The binder covers a face of β-sheet on its target, a DUF3942 family protein from the Bacillus cereus group. Aromatic and aliphatic side chains lie among polar ones on this surface, which is bordered by loops and a helix bearing charged residues. Nothing here is measured: structures and outcomes alike are computed predictions.

Target sequence: MDEFQVKFAEKVKEVLGEDMDEKIIKEGHSTLISNYLSPIREKIGTVKKEEEYGFVITNWSSSIKINDTWLSTDTNVVDNSIRIVNHLENGTEEIDKIIVKNGKLFSEKQEKEFDTEMFKSYLKEIFNGILS

Starting binder, an 87-residue minibinder: NISEEFIKKLIKELKKLLKESNVPGEIYVEPHHNGDDYIFMVIIEFGPNKPPVLSLAVPEDMSPEQIEKALERFEERAEEIIEQFKQ

Computed backbone of the complex, before any changes:
Amino acid sequence: MDEFQVKFAEKVKEVLGEDMDEKIIKEGHSTLISNYLSPIREKIGTVKKEEEYGFVITNWSSSIKINDTWLSTDTNVVDNSIRIVNHLENGTEEIDKIIVKNGKLFSEKQEKEFDTEMFKSYLKEIFNGILS
Amino acid sequence: NISEEFIKKLIKELKKLLKESNVPGEIYVEPHHNGDDYIFMVIIEFGPNKPPVLSLAVPEDMSPEQIEKALERFEERAEEIIEQFKQ
Repeated sequence: MDEFQVKFAEKVKEVLGEDMDEKIIKEGHSTLISNYLSPIREKIGTVKKEEEYGFVITNWSSSIKINDTWLSTDTNVVDNSIRIVNHLENGTEEIDKIIVKNGKLFSEKQEKEFDTEMFKSYLKEIFNGILS
Repeated sequence: NISEEFIKKLIKELKKLLKESNVPGEIYVEPHHNGDDYIFMVIIEFGPNKPPVLSLAVPEDMSPEQIEKALERFEERAEEIIEQFKQ
């Protein structure tokens, strides 16, 4: 590539980088997290102890609280990441941070591409008390 | 670093939108937690004792211009979510 081709490509990536990262984050959250969660929420339906149950799915976030166990996913506008958070009685624990790397969703914790199987593993870990 | 007026205006506009949309919710600013690398968080919750549906942690090293851009993007996402739950 000549110098102009390189500079032009780099400039296009710079101008469009954040918008592309944000799109990747939103679509990734939707396809890898929200779409996996939605049929689970539908299967549960309503419960008698509604004050002990929350299951919210949005375009940019999700939250599942069952009794004292509480996991959320949340998109961060500052760094265009998805934070997967375990909520404890006296604070929060970040389970993983999913970033955009080379146009793909990358798990900082696992050091590889993020996918629905990885998210499923976090659900199994956090809700172990219910699932075992 | 950031105009408190900008934050107050953003919070006021989102609270108005929640009320007009008949969405039960709360929007507030949470101060820095010990050990965290941010100066404040803007948080949106739908209902008491529910987890945040959207949050923004503002790091100490951001410029005022970066913070304003981040808050504008946060507002856009918040409006989209509120519209999703509009009754």

The binder initially meets the sheet mainly through its third strand and second helix. Every substitution is made in the binder, and each trial builds on the best design so far and is compared with it.

The first trial changes serine 55 to glycine, and predicted affinity is lower. This third-strand serine hydrogen-bonds to target Asp74, whereas the variant cannot be placed reliably. Glycine removes the hydroxyl and may also loosen the strand.

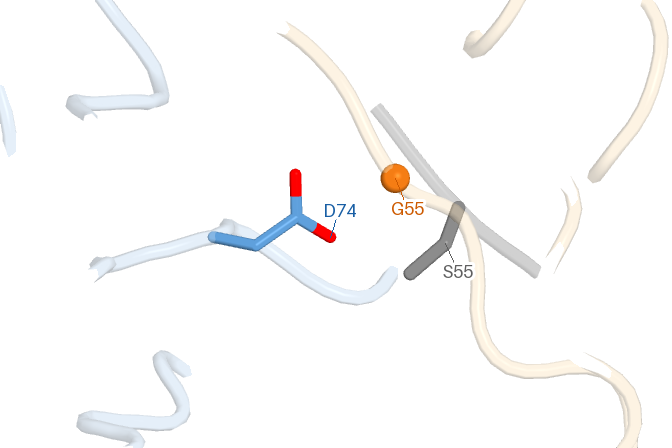
Serine 55 to glycine beside target Asp74, with the old side chain gray, the new one orange and target residues blue. In every panel, a dashed line is a polar contact in that particular model; the text follows the consensus of the predictions, so the two can differ.

Trial 2 combines lysine 50 to arginine, methionine 62 to asparagine, alanine 70 to serine and phenylalanine 74 to leucine. It ranks worse, with an uncertain pose. Binder Lys50 normally bonds to the backbone of target Tyr53, and the other three lie around target Val77 and Val78, where added polarity may be unwelcome.

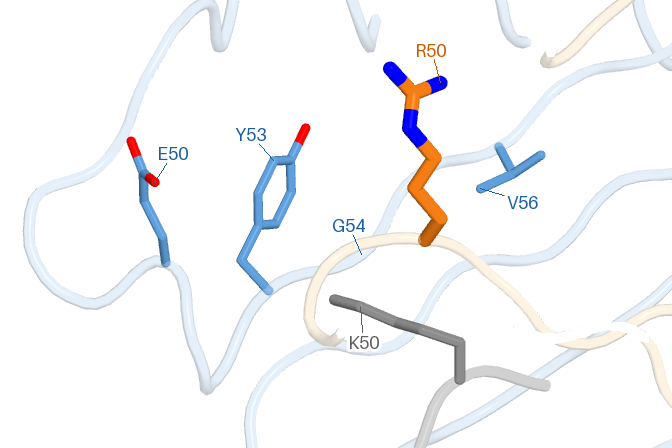
Lysine 50 to arginine, laid onto the earlier pose, near target Tyr53, Gly54 and Val56.

With proline 51 to methionine, trial 3 gives a better predicted binder and is carried forward. The third-strand proline rests against target Ser63 and Trp70; the longer, flexible methionine reaches Gly54 and Val56 instead, plausibly fitting that nonpolar patch well. Binder Met41 also gains contact with target His87, although binder Gln84 loses its bond to the backbone of target Ile57.

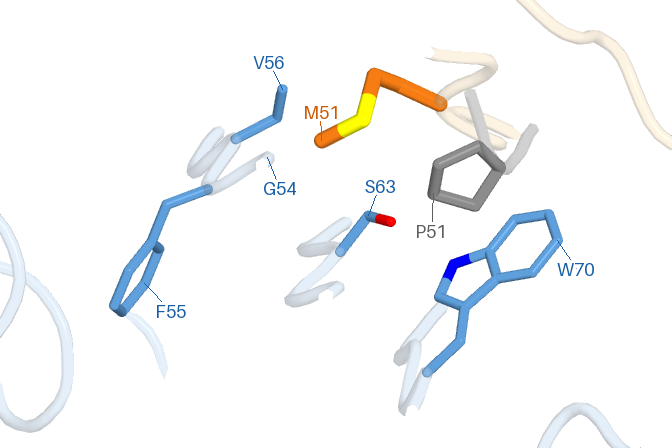
Proline 51 to methionine among target Gly54, Val56, Ser63 and Trp70.

Trial 4 makes proline 52 to leucine, leucine 54 to phenylalanine, leucine 56 to arginine and arginine 73 to lysine. The modelled interaction gets much weaker, and no dependable pose emerges. Binder Pro52 had leaned on target Trp70, and binder Arg73 had paired with target Glu18. Charge at position 56, near the target's valines, is one possible cause among several.

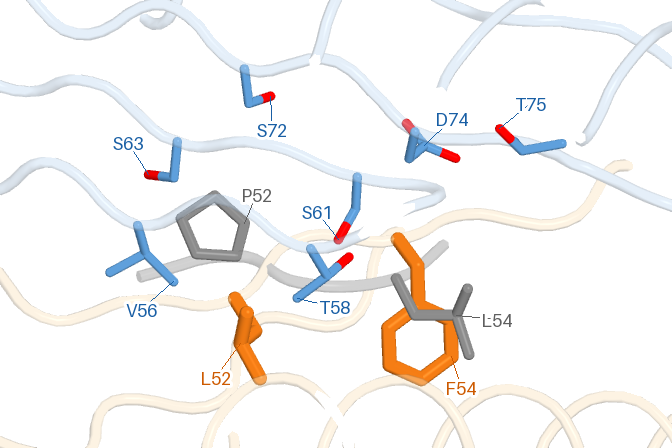
Proline 52 to leucine and leucine 54 to phenylalanine near target Ser61, Ser63, Asp74 and Thr75.

In trial 5, leucine 56 to lysine, alanine 57 to leucine, arginine 77 to isoleucine and isoleucine 81 to tyrosine are together expected to hurt. The placement is unresolved. Isoleucine cannot make the salt bridge from binder Arg77 to target Glu22, and tyrosine may crowd the spot where binder Ile81 meets target Thr58 and Trp60.

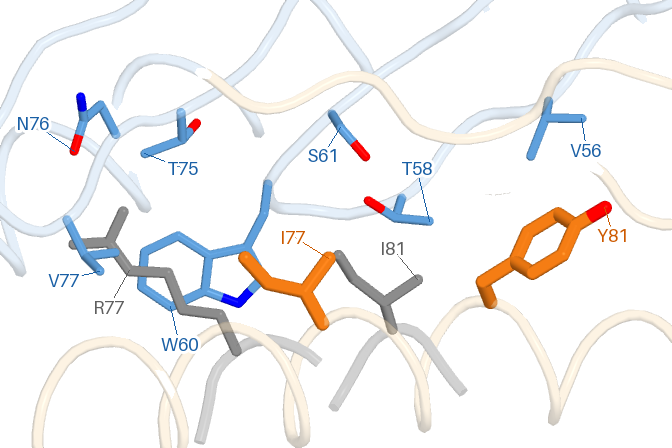
Arginine 77 to isoleucine and isoleucine 81 to tyrosine near target Thr58, Trp60 and Val77.

Trial 6 brings leucine 54 to alanine, leucine 56 to arginine, arginine 73 to leucine and glutamate 80 to aspartate. Predicted affinity is far lower, without a trustworthy pose. Leucine at 73 cannot pair with target Glu18, and the shorter acid at 80 may fall short of target Lys26 and Trp60.

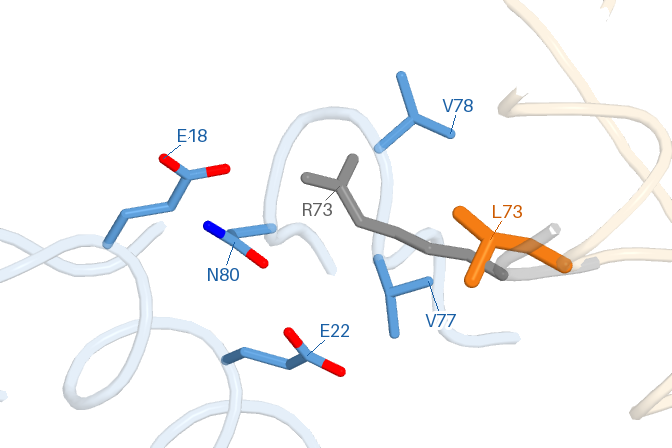
Arginine 73 to leucine near target Glu18, Glu22 and Val77.

Asparagine 34 to glutamate, proline 52 to arginine, leucine 56 to threonine and isoleucine 81 to valine make up trial 7, which ranks far worse. The prediction settles on no clear arrangement. Arginine puts charge where proline touched target Trp70, while the smaller residues at 56 and 81 may cover less nonpolar surface.

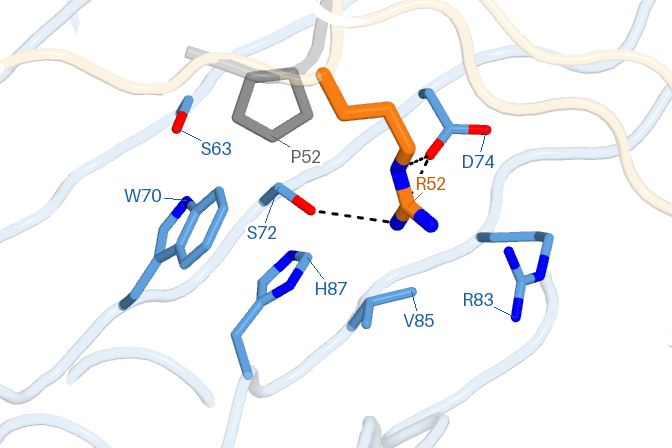
Proline 52 to arginine near target Trp70, Asp74, Arg83 and His87.

Trial 8 changes only arginine 77 to lysine and yields a much poorer predicted binder, with no reliable pose. From the second helix, the arginine bridges to target Glu22, hydrogen-bonds to Thr75 and Asn80, and lies against Trp60 and Val77. Lysine keeps the charge, so the flat guanidinium group, able to bond in several directions, probably matters.

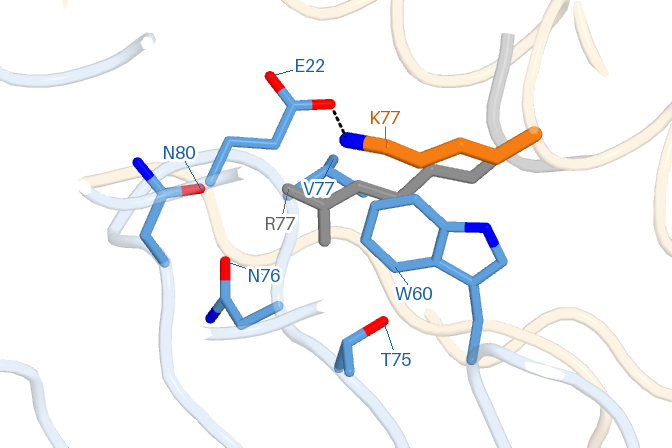
Arginine 77 to lysine among target Glu22, Trp60, Thr75 and Asn80.

After glutamine 84 to glutamate in trial 9, predicted affinity is essentially unchanged, and glutamine stays. Both residues, late in the second helix, touch target Thr58 and bond to the backbone of Asn59. Glutamate adds a bond to the Asn59 side chain, to no evident benefit.

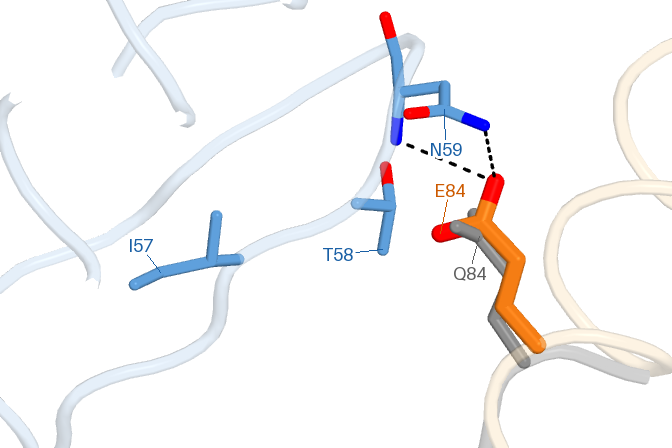
Glutamine 84 to glutamate beside target Thr58 and Asn59.

Trial 10 joins serine 21 to isoleucine, proline 52 to valine, leucine 56 to phenylalanine and arginine 73 to lysine. The modelled interaction gets much stronger, and this becomes the best design so far. Where leucine only grazed the target's valines, binder Phe56 sits against Val78. Binder Lys73 pairs with target Glu22, whereas the arginine paired with Glu18. Binder Val52 gives up target Trp70, which binder Ile43 now touches, and Ile21 has no lasting target contact. Fuller nonpolar coverage may contribute, but no substitution can be credited alone.

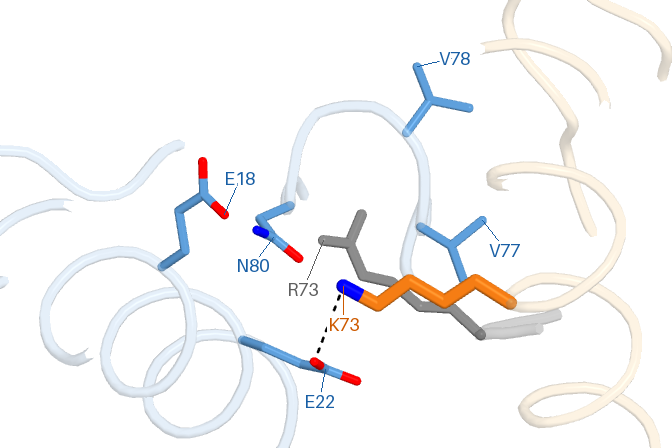
Arginine 73 to lysine near target Glu18, Glu22 and Val77.

Proline 64 to aspartate, in trial 11, ranks about the same and is not kept. Neither residue, early in the second helix, makes a persistent contact with the target.

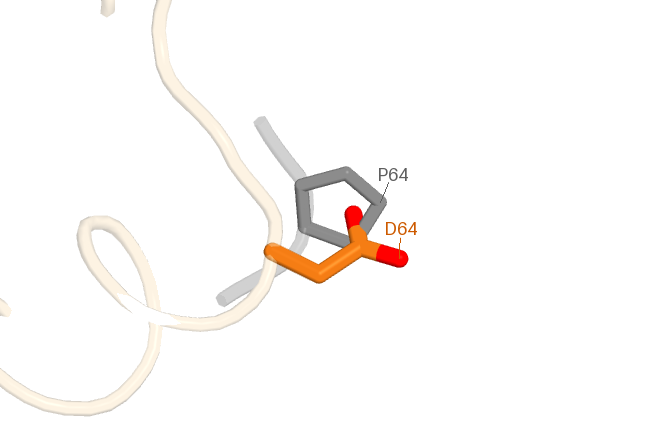
Proline 64 to aspartate, with no target residue close enough to draw.

In trial 12, alanine 57 to asparagine is expected to help, and it is retained. The third-strand alanine just brushes target Asn76 and Val78. Asparagine hydrogen-bonds to the former and nestles against the latter, so its extra reach and amide group appear to suit this mixed site.

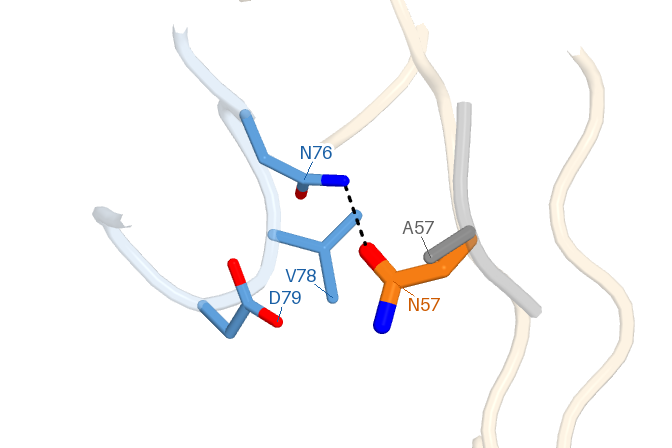
Alanine 57 to asparagine beside target Asn76, Val78 and Asp79.

Trial 13 tries methionine 51 to isoleucine, valine 53 to leucine, leucine 54 to valine and alanine 70 to leucine. Predicted affinity is much lower. Binder position 51 trades target Lys65 and Trp70 for Val56, position 53 leaves target Ser72 and His87, and binder Asn49 loses its hydrogen bonds. The strand seems to sit differently, and new contacts from positions 54 and 70 to target Val77 do not compensate.

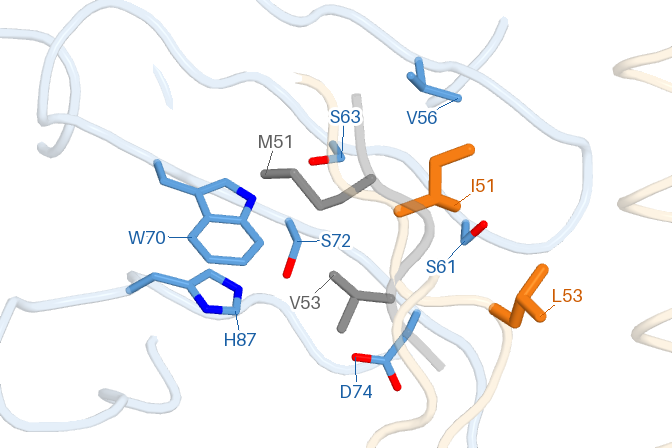
Methionine 51 to isoleucine and valine 53 to leucine near target Val56, Trp70, Ser72 and His87.

Methionine 41 to arginine, lysine 50 to glutamate, leucine 54 to isoleucine and lysine 69 to glutamate give a poorer predicted binder in trial 14. The second-strand methionine lay against target His87 and Thr92; arginine forms a salt bridge with Glu94 but approaches the like-charged Arg83. Binder position 50 loses its bond to target Tyr53, and binder Ser55 its backbone bond to target Asp74. Repulsion and these losses may outweigh the gain.

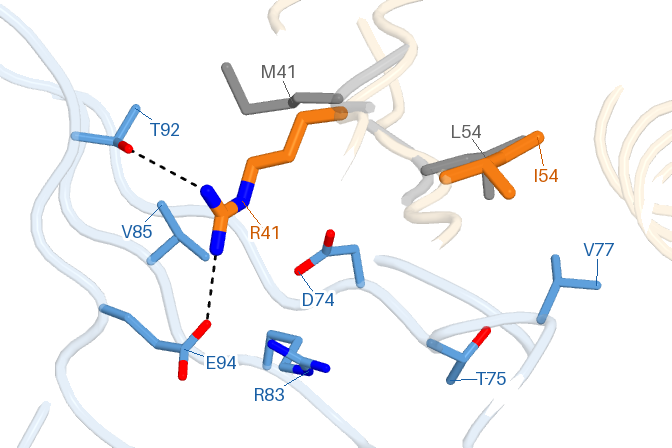
Methionine 41 to arginine and leucine 54 to isoleucine near target Asp74, Arg83, Thr92 and Glu94.

Trial 15 introduces methionine 41 to tyrosine, serine 55 to lysine, methionine 62 to phenylalanine and glutamate 80 to valine. It ranks far worse, and its position is uncertain. Lysine may be too long to copy the serine's bonds to target Asp74 and Asn76, and valine cannot form the glutamate's salt bridge with target Lys26.

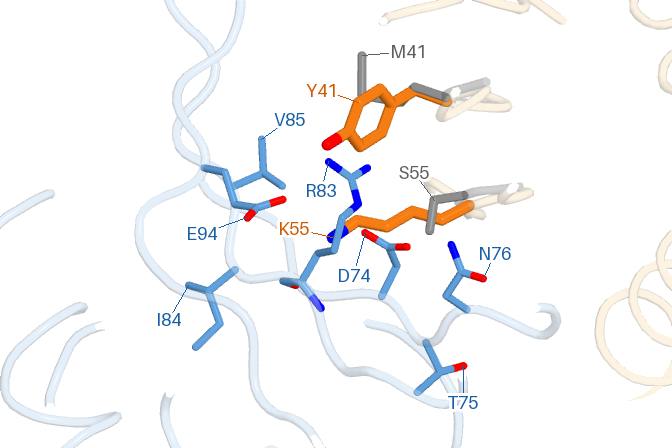
Serine 55 to lysine and methionine 41 to tyrosine, laid onto the earlier pose, near target Asp74, Asn76 and Arg83.

For trial 16, the substitutions are asparagine 49 to lysine, leucine 54 to tyrosine, phenylalanine 56 to tyrosine and glutamine 84 to glutamate. The modelled interaction gets far weaker, and the binder shifts. Its position 49 loses bonds to target Glu51 and Lys65, and position 56 leaves target Val77 and Val78, although binder Glu84 finds target Arg41. Since Glu84 alone was neutral earlier, the other substitutions are likelier causes.

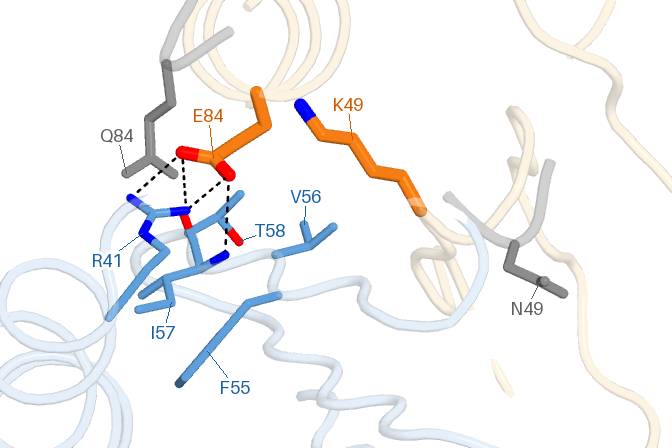
Glutamine 84 to glutamate and asparagine 49 to lysine, with the old binder laid onto the new pose, near target Arg41, Val56 and Thr58.

The best design overall comes from trial 12 and includes the substitutions of trials 3 and 10. It ranks far better than the start, and its predicted interface is confident.

Final binder: NISEEFIKKLIKELKKLLKEINVPGEIYVEPHHNGDDYIFMVIIEFGPNKMVVLSFNVPEDMSPEQIEKALEKFEERAEEIIEQFKQ

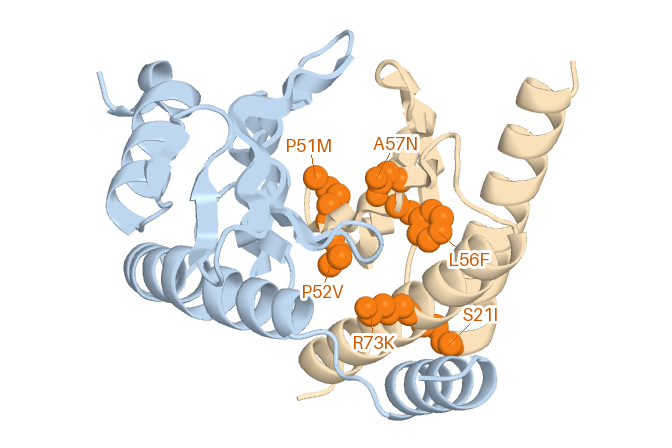
The final complex, with the target pale blue, the binder pale orange and side chains that differ from the start as orange spheres.

Against this target, the predictions favor a strand with well-matched side chains: methionine at binder position 51, finally resting against target Lys65 and Trp70, a small hydroxyl at 55 for target Asp74 and Asn76, and an amide at 57 for target Asn76. Along the helix they favor arginine at 77, between target Glu22, Trp60 and Thr75. Each of these preferences is supported by a single substitution.

Less directly, they favor nonpolar cover for target Val77 and Val78 from binder Phe56, Met62 and Phe74, and for target His87 from binder Met41 and Val53. Binder Ile81 lies against target Thr58 and Trp60, while binder Lys73 and Glu80 complement target Glu22 and Lys26, and binder Asn49 and Lys50 bond to the target's backbone.

The predictions argue against glycine at 55 and even the conservative lysine at 77. More tentatively, since these changes came in groups, they discourage charged or polar residues at 56, positive charge near target Arg83, and shortening or removing the acid at 80.